Engineer: The surface our minibinder covers is a patch of strands and loops on the ATP synthase epsilon chain from Chromobacterium violaceum.

The target sequence is: MSKMRVEVVSTEQLIFSGEAEFVVAPATEGEIGVYPQHVPLLTRIKPGVLRLKVPGTKEEVLVAVSGGMMEVQPSLITVLADTAIRGEDLDEARANEAKRAAEDALKHATDDMSTAKAHAALAVAIAELKTLDYLKKRAH

The 90-residue starting binder is: GITPPEVIEMGEDVADKLHEIQEREKAAGGPSQESVKEQMEVLRKGEKELRKHGKAKGQAKVLIKYVLKRFARKIKALAAELKALKEAAQ

A model of the two together, with the target as the first chain:
């Protein structure tokens, strides 16, 4: 019935621009569900899965997000993400290797820069794996 | 120059600081003139930092515009809230 505009913009490009009946986002205190006419909100996005129910589609659009921020307005949602990858573009073997590599880098980090880099890489890998887990559950 | 990830990080940092203030507001029974002013100051500092990068190009420029628009919109809402709180205290 009611719809809202959703824009998802990453550090590299526009990832999604379209309409949605609802959005579920990984906000600071947990998942938040947003439907049209939600009160205004500006919040941090943590690593996880952004889910969008697009009108007229059977499957939700899934976007792995490594972090960022989200603004909610009654008819427009804007997500600005560090890394955002659509679920259909994910590869489980690569995501598991990225997680392992990030964990190893974190173990061996010796300064603030290398620690921050390792944490960023881990956030990406975690978001991707969570998205893949969701896709596996949906397929069954 | 500033990179797209750095722009997002600046937005994240501001959002985290606002969240901390909002948690204190909840514990105190709601917003106060002081807490609303504090949020506005956090946002204005973020705007000033981002505006230093007026020569940014490409995706960084796009993201700066997105973040600044959201900061400005939140500042406007907070200013209206501050006005209401001042009127209620008179």
């Amino acid at each position: 019935m009611s719809k809202m505009r959703v824009e998802v913009v990453s550090t590299e490009q526009l990832i999604f621009s379209g309409e949605a009946e609802f959005v579920v986002a990984p906000a600071t205190e947990g998942e938040i569900g947003v439907y049209p006419q939600h009160v205004p909100l500006l919040t941090r996005i943590k690593p996880g899965v952004l889910r969008l129910k697009v009108p007229g589609t059977k499957e939700e659009v899934l976007v792995a997000v490594s972090g960022g921020m989200m603004e909610v307005q009654p008819s427009l949602i804007t997500v600005l993400a560090d890394t955002a990858i659509r679920g259909e573009d994910l590869d489980e073997a690569r995501a598991n290797e990225a997680k392992r590599a990030a964990e190893d880098a974190l173990k061996h980090a010796t300064d603030d820069m290398s620690t921050a880099k390792a944490h960023a890489a881990l956030a990406v890998a975690i978001a991707e794996l969570k998205t893949l887990d969701y896709l596996k559950k949906r397929a069954h | 120059g500033i990179t797209p990830p750095e722009v997002i990080e600046m937005g994240e940092d501001v959002a985290d600081k606002l969240h901390e203030i909002q948690e204190r507001e909840k514990a105190a029974g709601g917003p106060s003139q002081e807490s609303v002013k504090e949020q506005m100051e956090v946002l204005r500092k973020g705007e000033k930092e981002l505006r230093k990068h007026g020569k940014a190009k490409g995706q960084a420029k796009v993201l700066i515009k997105y973040v600044l628009k959201r900061f400005a919109r939140k500042i406007k809402a907070l200013a209206a809230e501050l006005k209401a709180l001042k009127e209620a205290a008179q």

Analyst: The binder meets that patch with helices 1 and 3. All structures and binding effects here are computed, with no experimental test.

Engineer: Binder Pro4 touches target Thr11, Glu12 pairs with target Arg44, and Tyr66 lies on target Val9, Thr78 and Leu80. Would switching to Pro4His/Glu12Leu/Tyr66Lys improve our hit?

Analyst: No, a large predicted setback. No reliable pose emerges, though losing both a salt bridge and aromatic packing could explain it.

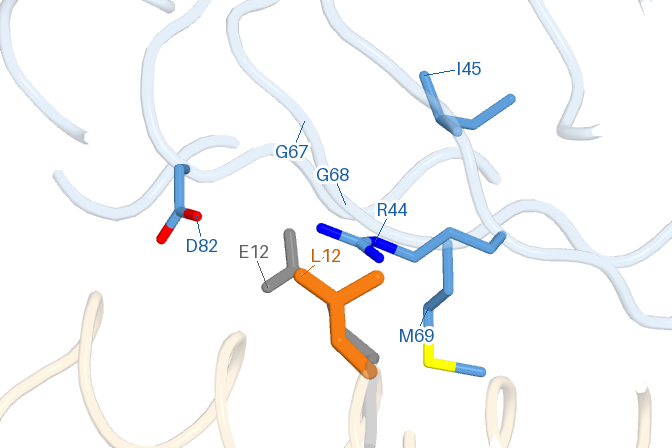
Glu12Leu, overlaid on the earlier pose, with the old side chain gray, the new orange, and target residues including Arg44, Gly68 and Asp82 blue. Each close-up shows one of several predicted models, with close polar atoms joined by dashes; the text goes by what most predictions agree on, which may be fewer bonds.

Engineer: Binder Asp16 pairs with target Arg44, while Lys26 and Phe71 graze target Glu29 and Met69, respectively. Does Asp16Gln/Lys26Phe/Phe71Val damage the interface?

Analyst: Yes, predicted binding suffers badly. The placement is uncertain, but neutral glutamine cannot keep that salt bridge, which may contribute.

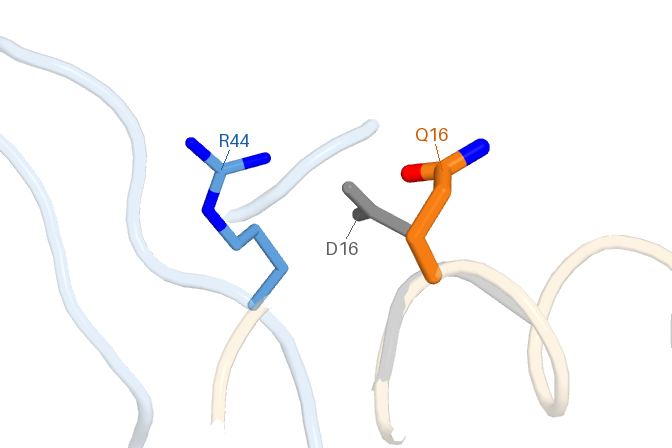
Asp16Gln, overlaid on the earlier pose, beside target Arg44.

Engineer: Binder Leu63 skims target Val9, Tyr66 hydrogen-bonds to target Glu7, and Arg70 pairs with target Glu71. Does Leu63Phe/Tyr66Arg/Arg70Asp disrupt association?

Analyst: Yes, severely, in the prediction. There is no dependable pose. Aspartate might repel target Glu71, and arginine may suit the tyrosine's largely nonpolar site poorly.

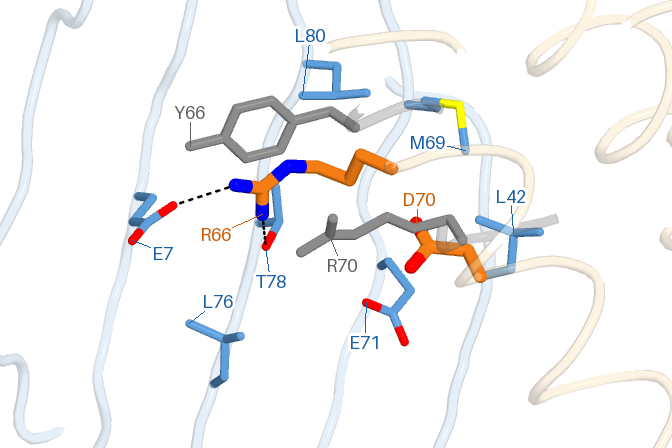
Tyr66Arg/Arg70Asp with target Glu7, Glu71, Thr78 and Leu80.

Engineer: Binder His19 rests against target Thr28 and Glu29, and Gln59 hydrogen-bonds to target Ser10's backbone. Would His19Glu/Gln59Arg be an improvement?

Analyst: No, it's a predicted lateral change, so we keep the starting design. Binder Glu19 hydrogen-bonds to target Thr28, Thr43 and the Arg44 backbone, and Arg59 to the target backbone at Ser10, Thr11 and Gln13. These bonds may only repay the cost of displacing water.

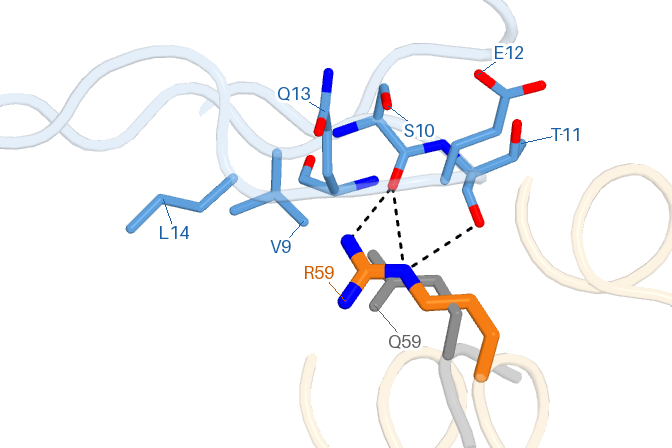
Gln59Arg with target Ser10, Thr11 and Gln13.

Engineer: Binder Ala15 touches target Thr43 and Arg44, while Gln22 has no steady partner. Can you tell me whether Ala15Met/Gln22Glu harms the interface?

Analyst: No, it is predicted to benefit binding and becomes the running best. Binder Met15 additionally reaches target Leu42 and Met69, while Glu22 makes no lasting contact. The added hydrophobic packing is the likelier cause.

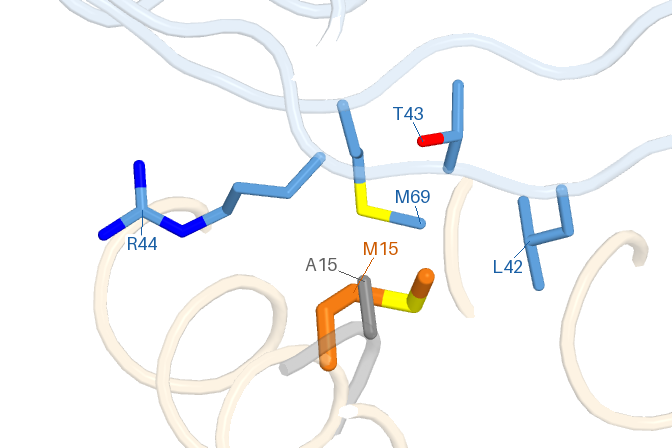
Ala15Met with target Leu42, Thr43, Arg44 and Met69.

Engineer: Binder Glu12 pairs with target Arg44 and bonds to target Gly68's backbone, and Lys74 touches target Leu42. Does Glu12Lys/Lys74Met disrupt association?

Analyst: Yes, modelled association is far poorer. Binder Met74 still touches target Leu42. Binder Lys12 pairs with target Asp82 but sits beside positive target Arg44. In this design, turning that attraction into repulsion probably outweighs the new pairing.

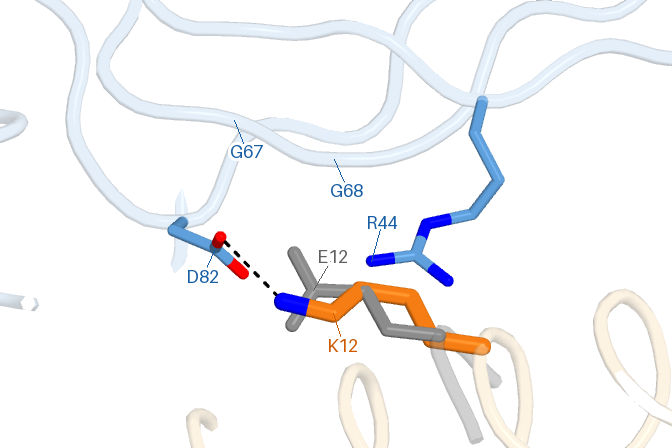
Glu12Lys with target Arg44, Gly68 and Asp82.

Engineer: Binder Gln59, Tyr66 and Lys74 contact target Ser10, Val9 and Leu42, respectively. Would swapping the running best for Gln59Arg/Tyr66Arg/Lys74Met help?

Analyst: No, a major predicted setback, with no trustworthy pose. A charge at binder position 66 is again a suspect, though it isn't isolated.

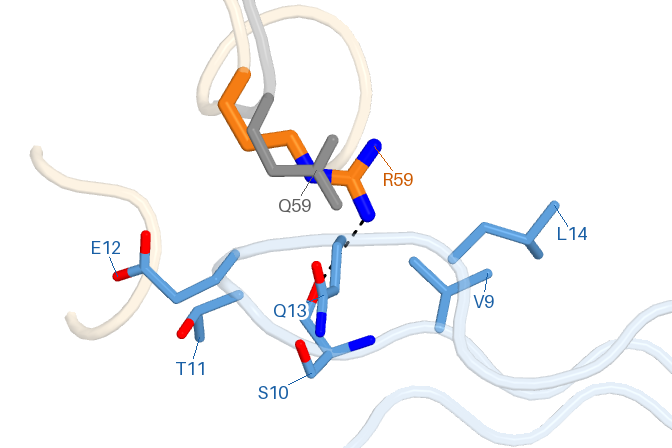
Gln59Arg with target Val9 through Leu14.

Engineer: Binder Asp16 pairs with target Arg44, and both Arg70 and Arg73 with target Glu71. Does Asp16Lys/Arg70Ala/Arg73Lys damage the interface?

Analyst: Yes, binding is expected to suffer greatly. The geometry is unresolved, but binder Lys16 could repel target Arg44, and alanine offers neither arginine's charge nor its reach.

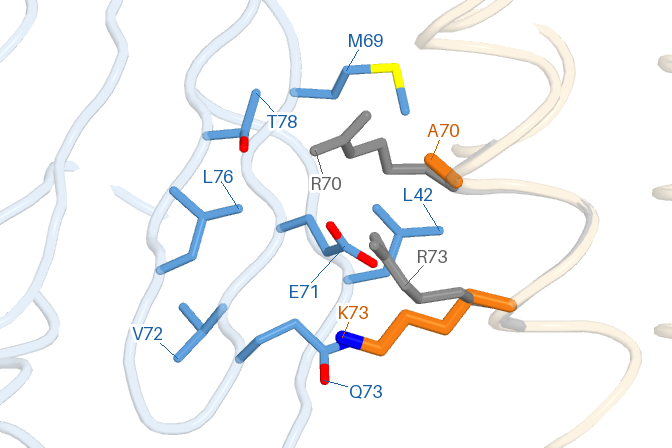
Arg70Ala/Arg73Lys, overlaid on the earlier pose, with target Leu42, Glu71 and Thr78.

Engineer: Binder Gln59 holds the target's Ser10 backbone, Leu63 brushes target Val9, and Tyr66 covers target Val9 and Leu80. Does Gln59His/Leu63Ala/Tyr66Thr disrupt association?

Analyst: Yes, predicted association falls sharply. No convincing pose results, but the shorter side chains at 63 and 66 may leave that nonpolar patch uncovered.

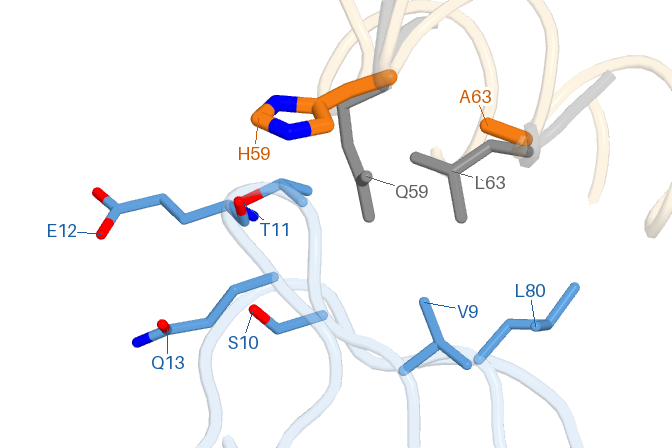
Gln59His/Leu63Ala, overlaid on the earlier pose, with target Val9, Ser10 and Leu80.

Engineer: Binder Met15 reaches target Leu42 and Met69, and Gln59 lies against target Thr11 and Glu12. Would Met15Ala/Gln59Arg improve our hit?

Analyst: No, a predicted setback. Binder Arg59 bonds to the target backbone at Ser10 and Thr11, but Ala15 misses target Leu42 and Met69. That supports a role for methionine's reach.

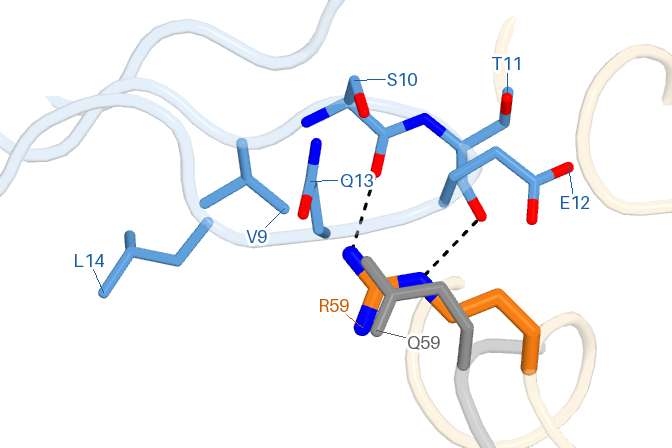
Gln59Arg beside target Ser10, Thr11 and Gln13.

Engineer: Binder Glu12 still pairs with target Arg44, and Gln59 bonds to target Ser10. Does Glu12Lys/Gln59Arg harm the interface?

Analyst: Yes, predicted binding suffers. Binder Arg59 adds backbone bonds and Lys12 pairs with target Asp82, apparently too little to offset the lost pairing with target Arg44.

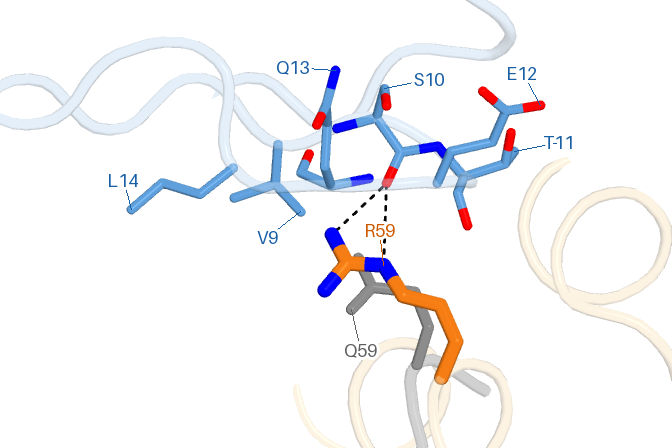
Gln59Arg with target Ser10 through Gln13.

Engineer: Binder Glu22 has no steady partner, Gln59 bonds to target Ser10, and Val67 grazes target Met69 and Leu80. Does Glu22Gln/Gln59Arg/Val67Ala disrupt association?

Analyst: Yes, modelled association weakens. Binder Gln22 stays unengaged, Arg59 bonds to the target backbone at Ser10 and Gln13, and Ala67 grazes only target Leu80. These contacts don't clearly explain the decline.

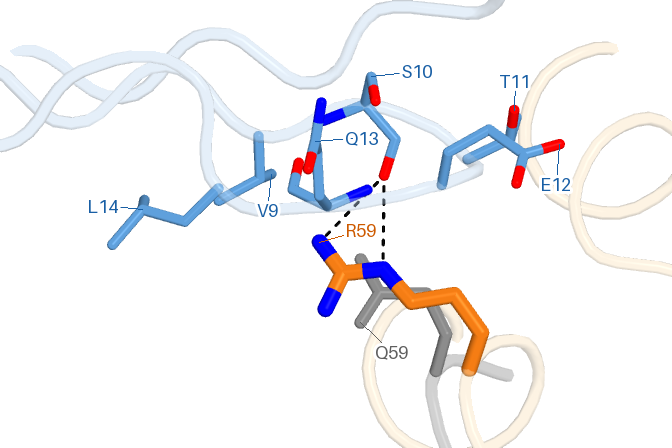
Gln59Arg near target Ser10, Glu12 and Gln13.

Engineer: Binder His19 touches target Glu29, Arg70 pairs with target Glu71, and Lys74 meets target Leu42. Would His19Glu/Arg70Met/Lys74Met improve on the running best?

Analyst: Yes, a predicted improvement, and all three edits carry forward. Binder Glu19 forms a salt bridge with target Arg44, while binder Glu12 loses its own. Binder Met70 gives up arginine's salt bridge but lies against target Glu71, Thr78 and Leu80, and Met74 spreads over target Pro40, Leu41 and Leu42. Broader nonpolar coverage and the relocated charge pair may both help.

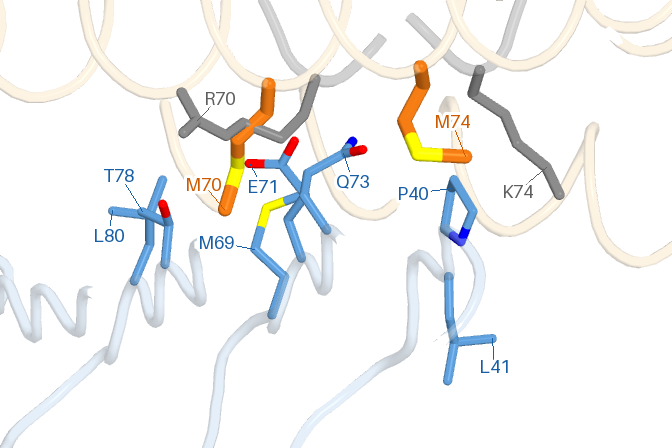
Arg70Met/Lys74Met with target Pro40, Leu41, Glu71, Thr78 and Leu80.

Engineer: Binder Pro5 rests on target Thr11, while Leu18 and Val67 skim target Leu42 and Leu80, respectively. Does Pro5Asp/Leu18Ser/Val67Ala damage the interface?

Analyst: No, binding is expected to hold, and the running best stays. Binder Asp5 and Ala67 make only glancing contact, and Ser18 makes none that lasts. These positions seem peripheral here.

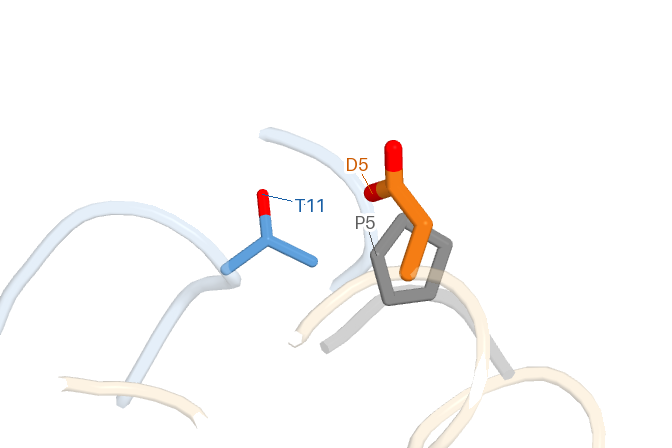
Pro5Asp beside target Thr11.

Engineer: Binder Met15, Met70 and Met74 together cover target Pro40, Leu42, Met69 and Leu80. Does Met15Ala/Met70Arg/Met74Lys disrupt association?

Analyst: Yes, predicted association weakens. Binder Arg70 regains its salt bridge to target Glu71, and target Arg44 switches from binder Glu19 back to binder Glu12. However, binder Ala15 hardly reaches the target and Lys74 has no stable contact. The lost packing probably matters more than the restored pairing.

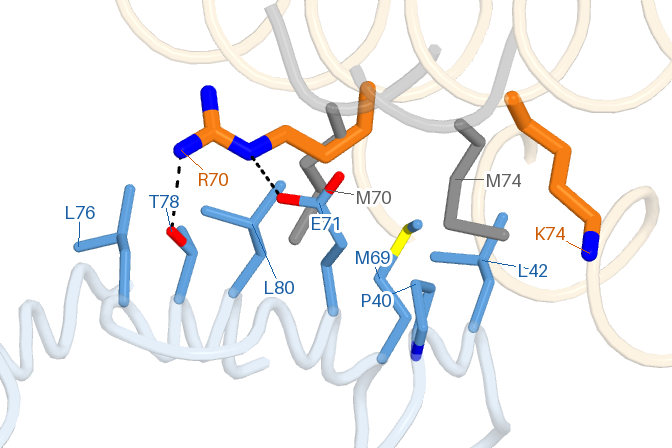
Met70Arg/Met74Lys with target Pro40, Leu42, Glu71 and Leu80.

Engineer: Binder Glu12 now has a backbone hydrogen bond with target Arg44 and sits near negative target Asp82. Binder Tyr66 contacts target Glu7, Val9, Thr78 and Leu80. Would Glu12Lys/Tyr66Ile improve our hit?

Analyst: No, it's predicted to be a lateral change and isn't kept. Binder Lys12 retains the backbone bond and pairs with target Asp82, perhaps tolerated because binder Asp16 and Glu19 now hold target Arg44. Binder Ile66 still covers target Val9 and Leu80, suggesting that nonpolar bulk matters more than tyrosine's hydrogen bond.

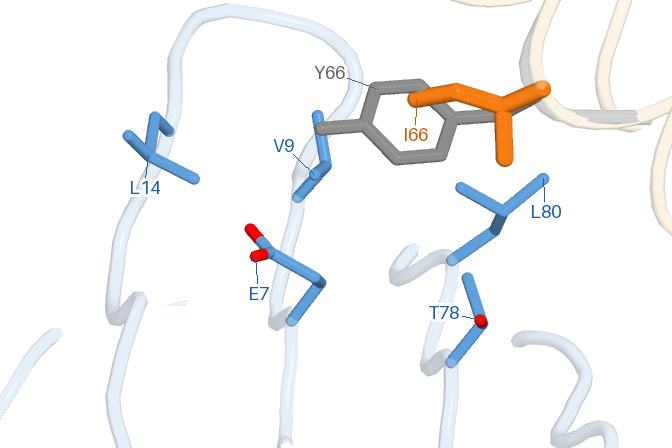
Tyr66Ile with target Glu7, Val9, Thr78 and Leu80.

Engineer: Which design comes out best overall?

Analyst: The one carrying Ala15Met/His19Glu/Gln22Glu/Arg70Met/Lys74Met, predicted to be far better than the start, with a confidently modelled interface.

Its sequence is: GITPPEVIEMGEDVMDKLEEIEEREKAAGGPSQESVKEQMEVLRKGEKELRKHGKAKGQAKVLIKYVLKMFARMIKALAAELKALKEAAQ

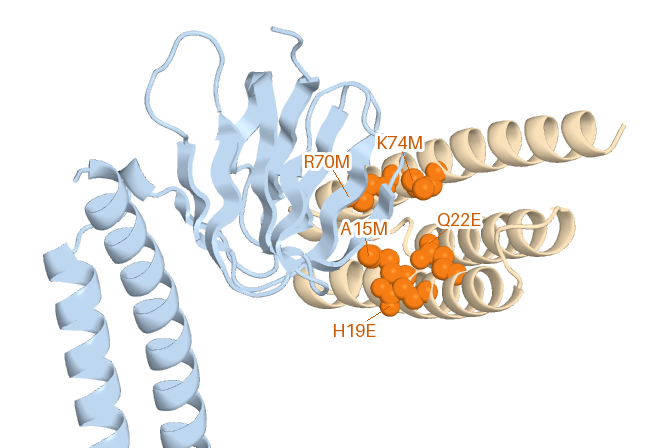
The final complex, with the target pale blue, the binder pale orange and side chains that differ from the start as orange spheres.

Engineer: What does this target want from a binder?

Analyst: The predictions favor long nonpolar side chains: binder Met15 against target Leu42 and Met69, Met70 against target Thr78 and Leu80, and Met74 against target Pro40 through Leu42. They also favor acidic residues at binder positions 16 and 19 around target Arg44, and tyrosine, or possibly isoleucine, at 66 over target Val9 and Leu80. Binder Arg73 keeps a salt bridge to target Glu71, and glutamine suffices at 59, where no arginine variant comes out ahead.

Because the edits come in groups, individual roles remain inferences. Still, the predictions argue against a charged or small polar residue at binder position 66, alanine at 15, alanine or aspartate at 70, and removing an acid that is paired with target Arg44.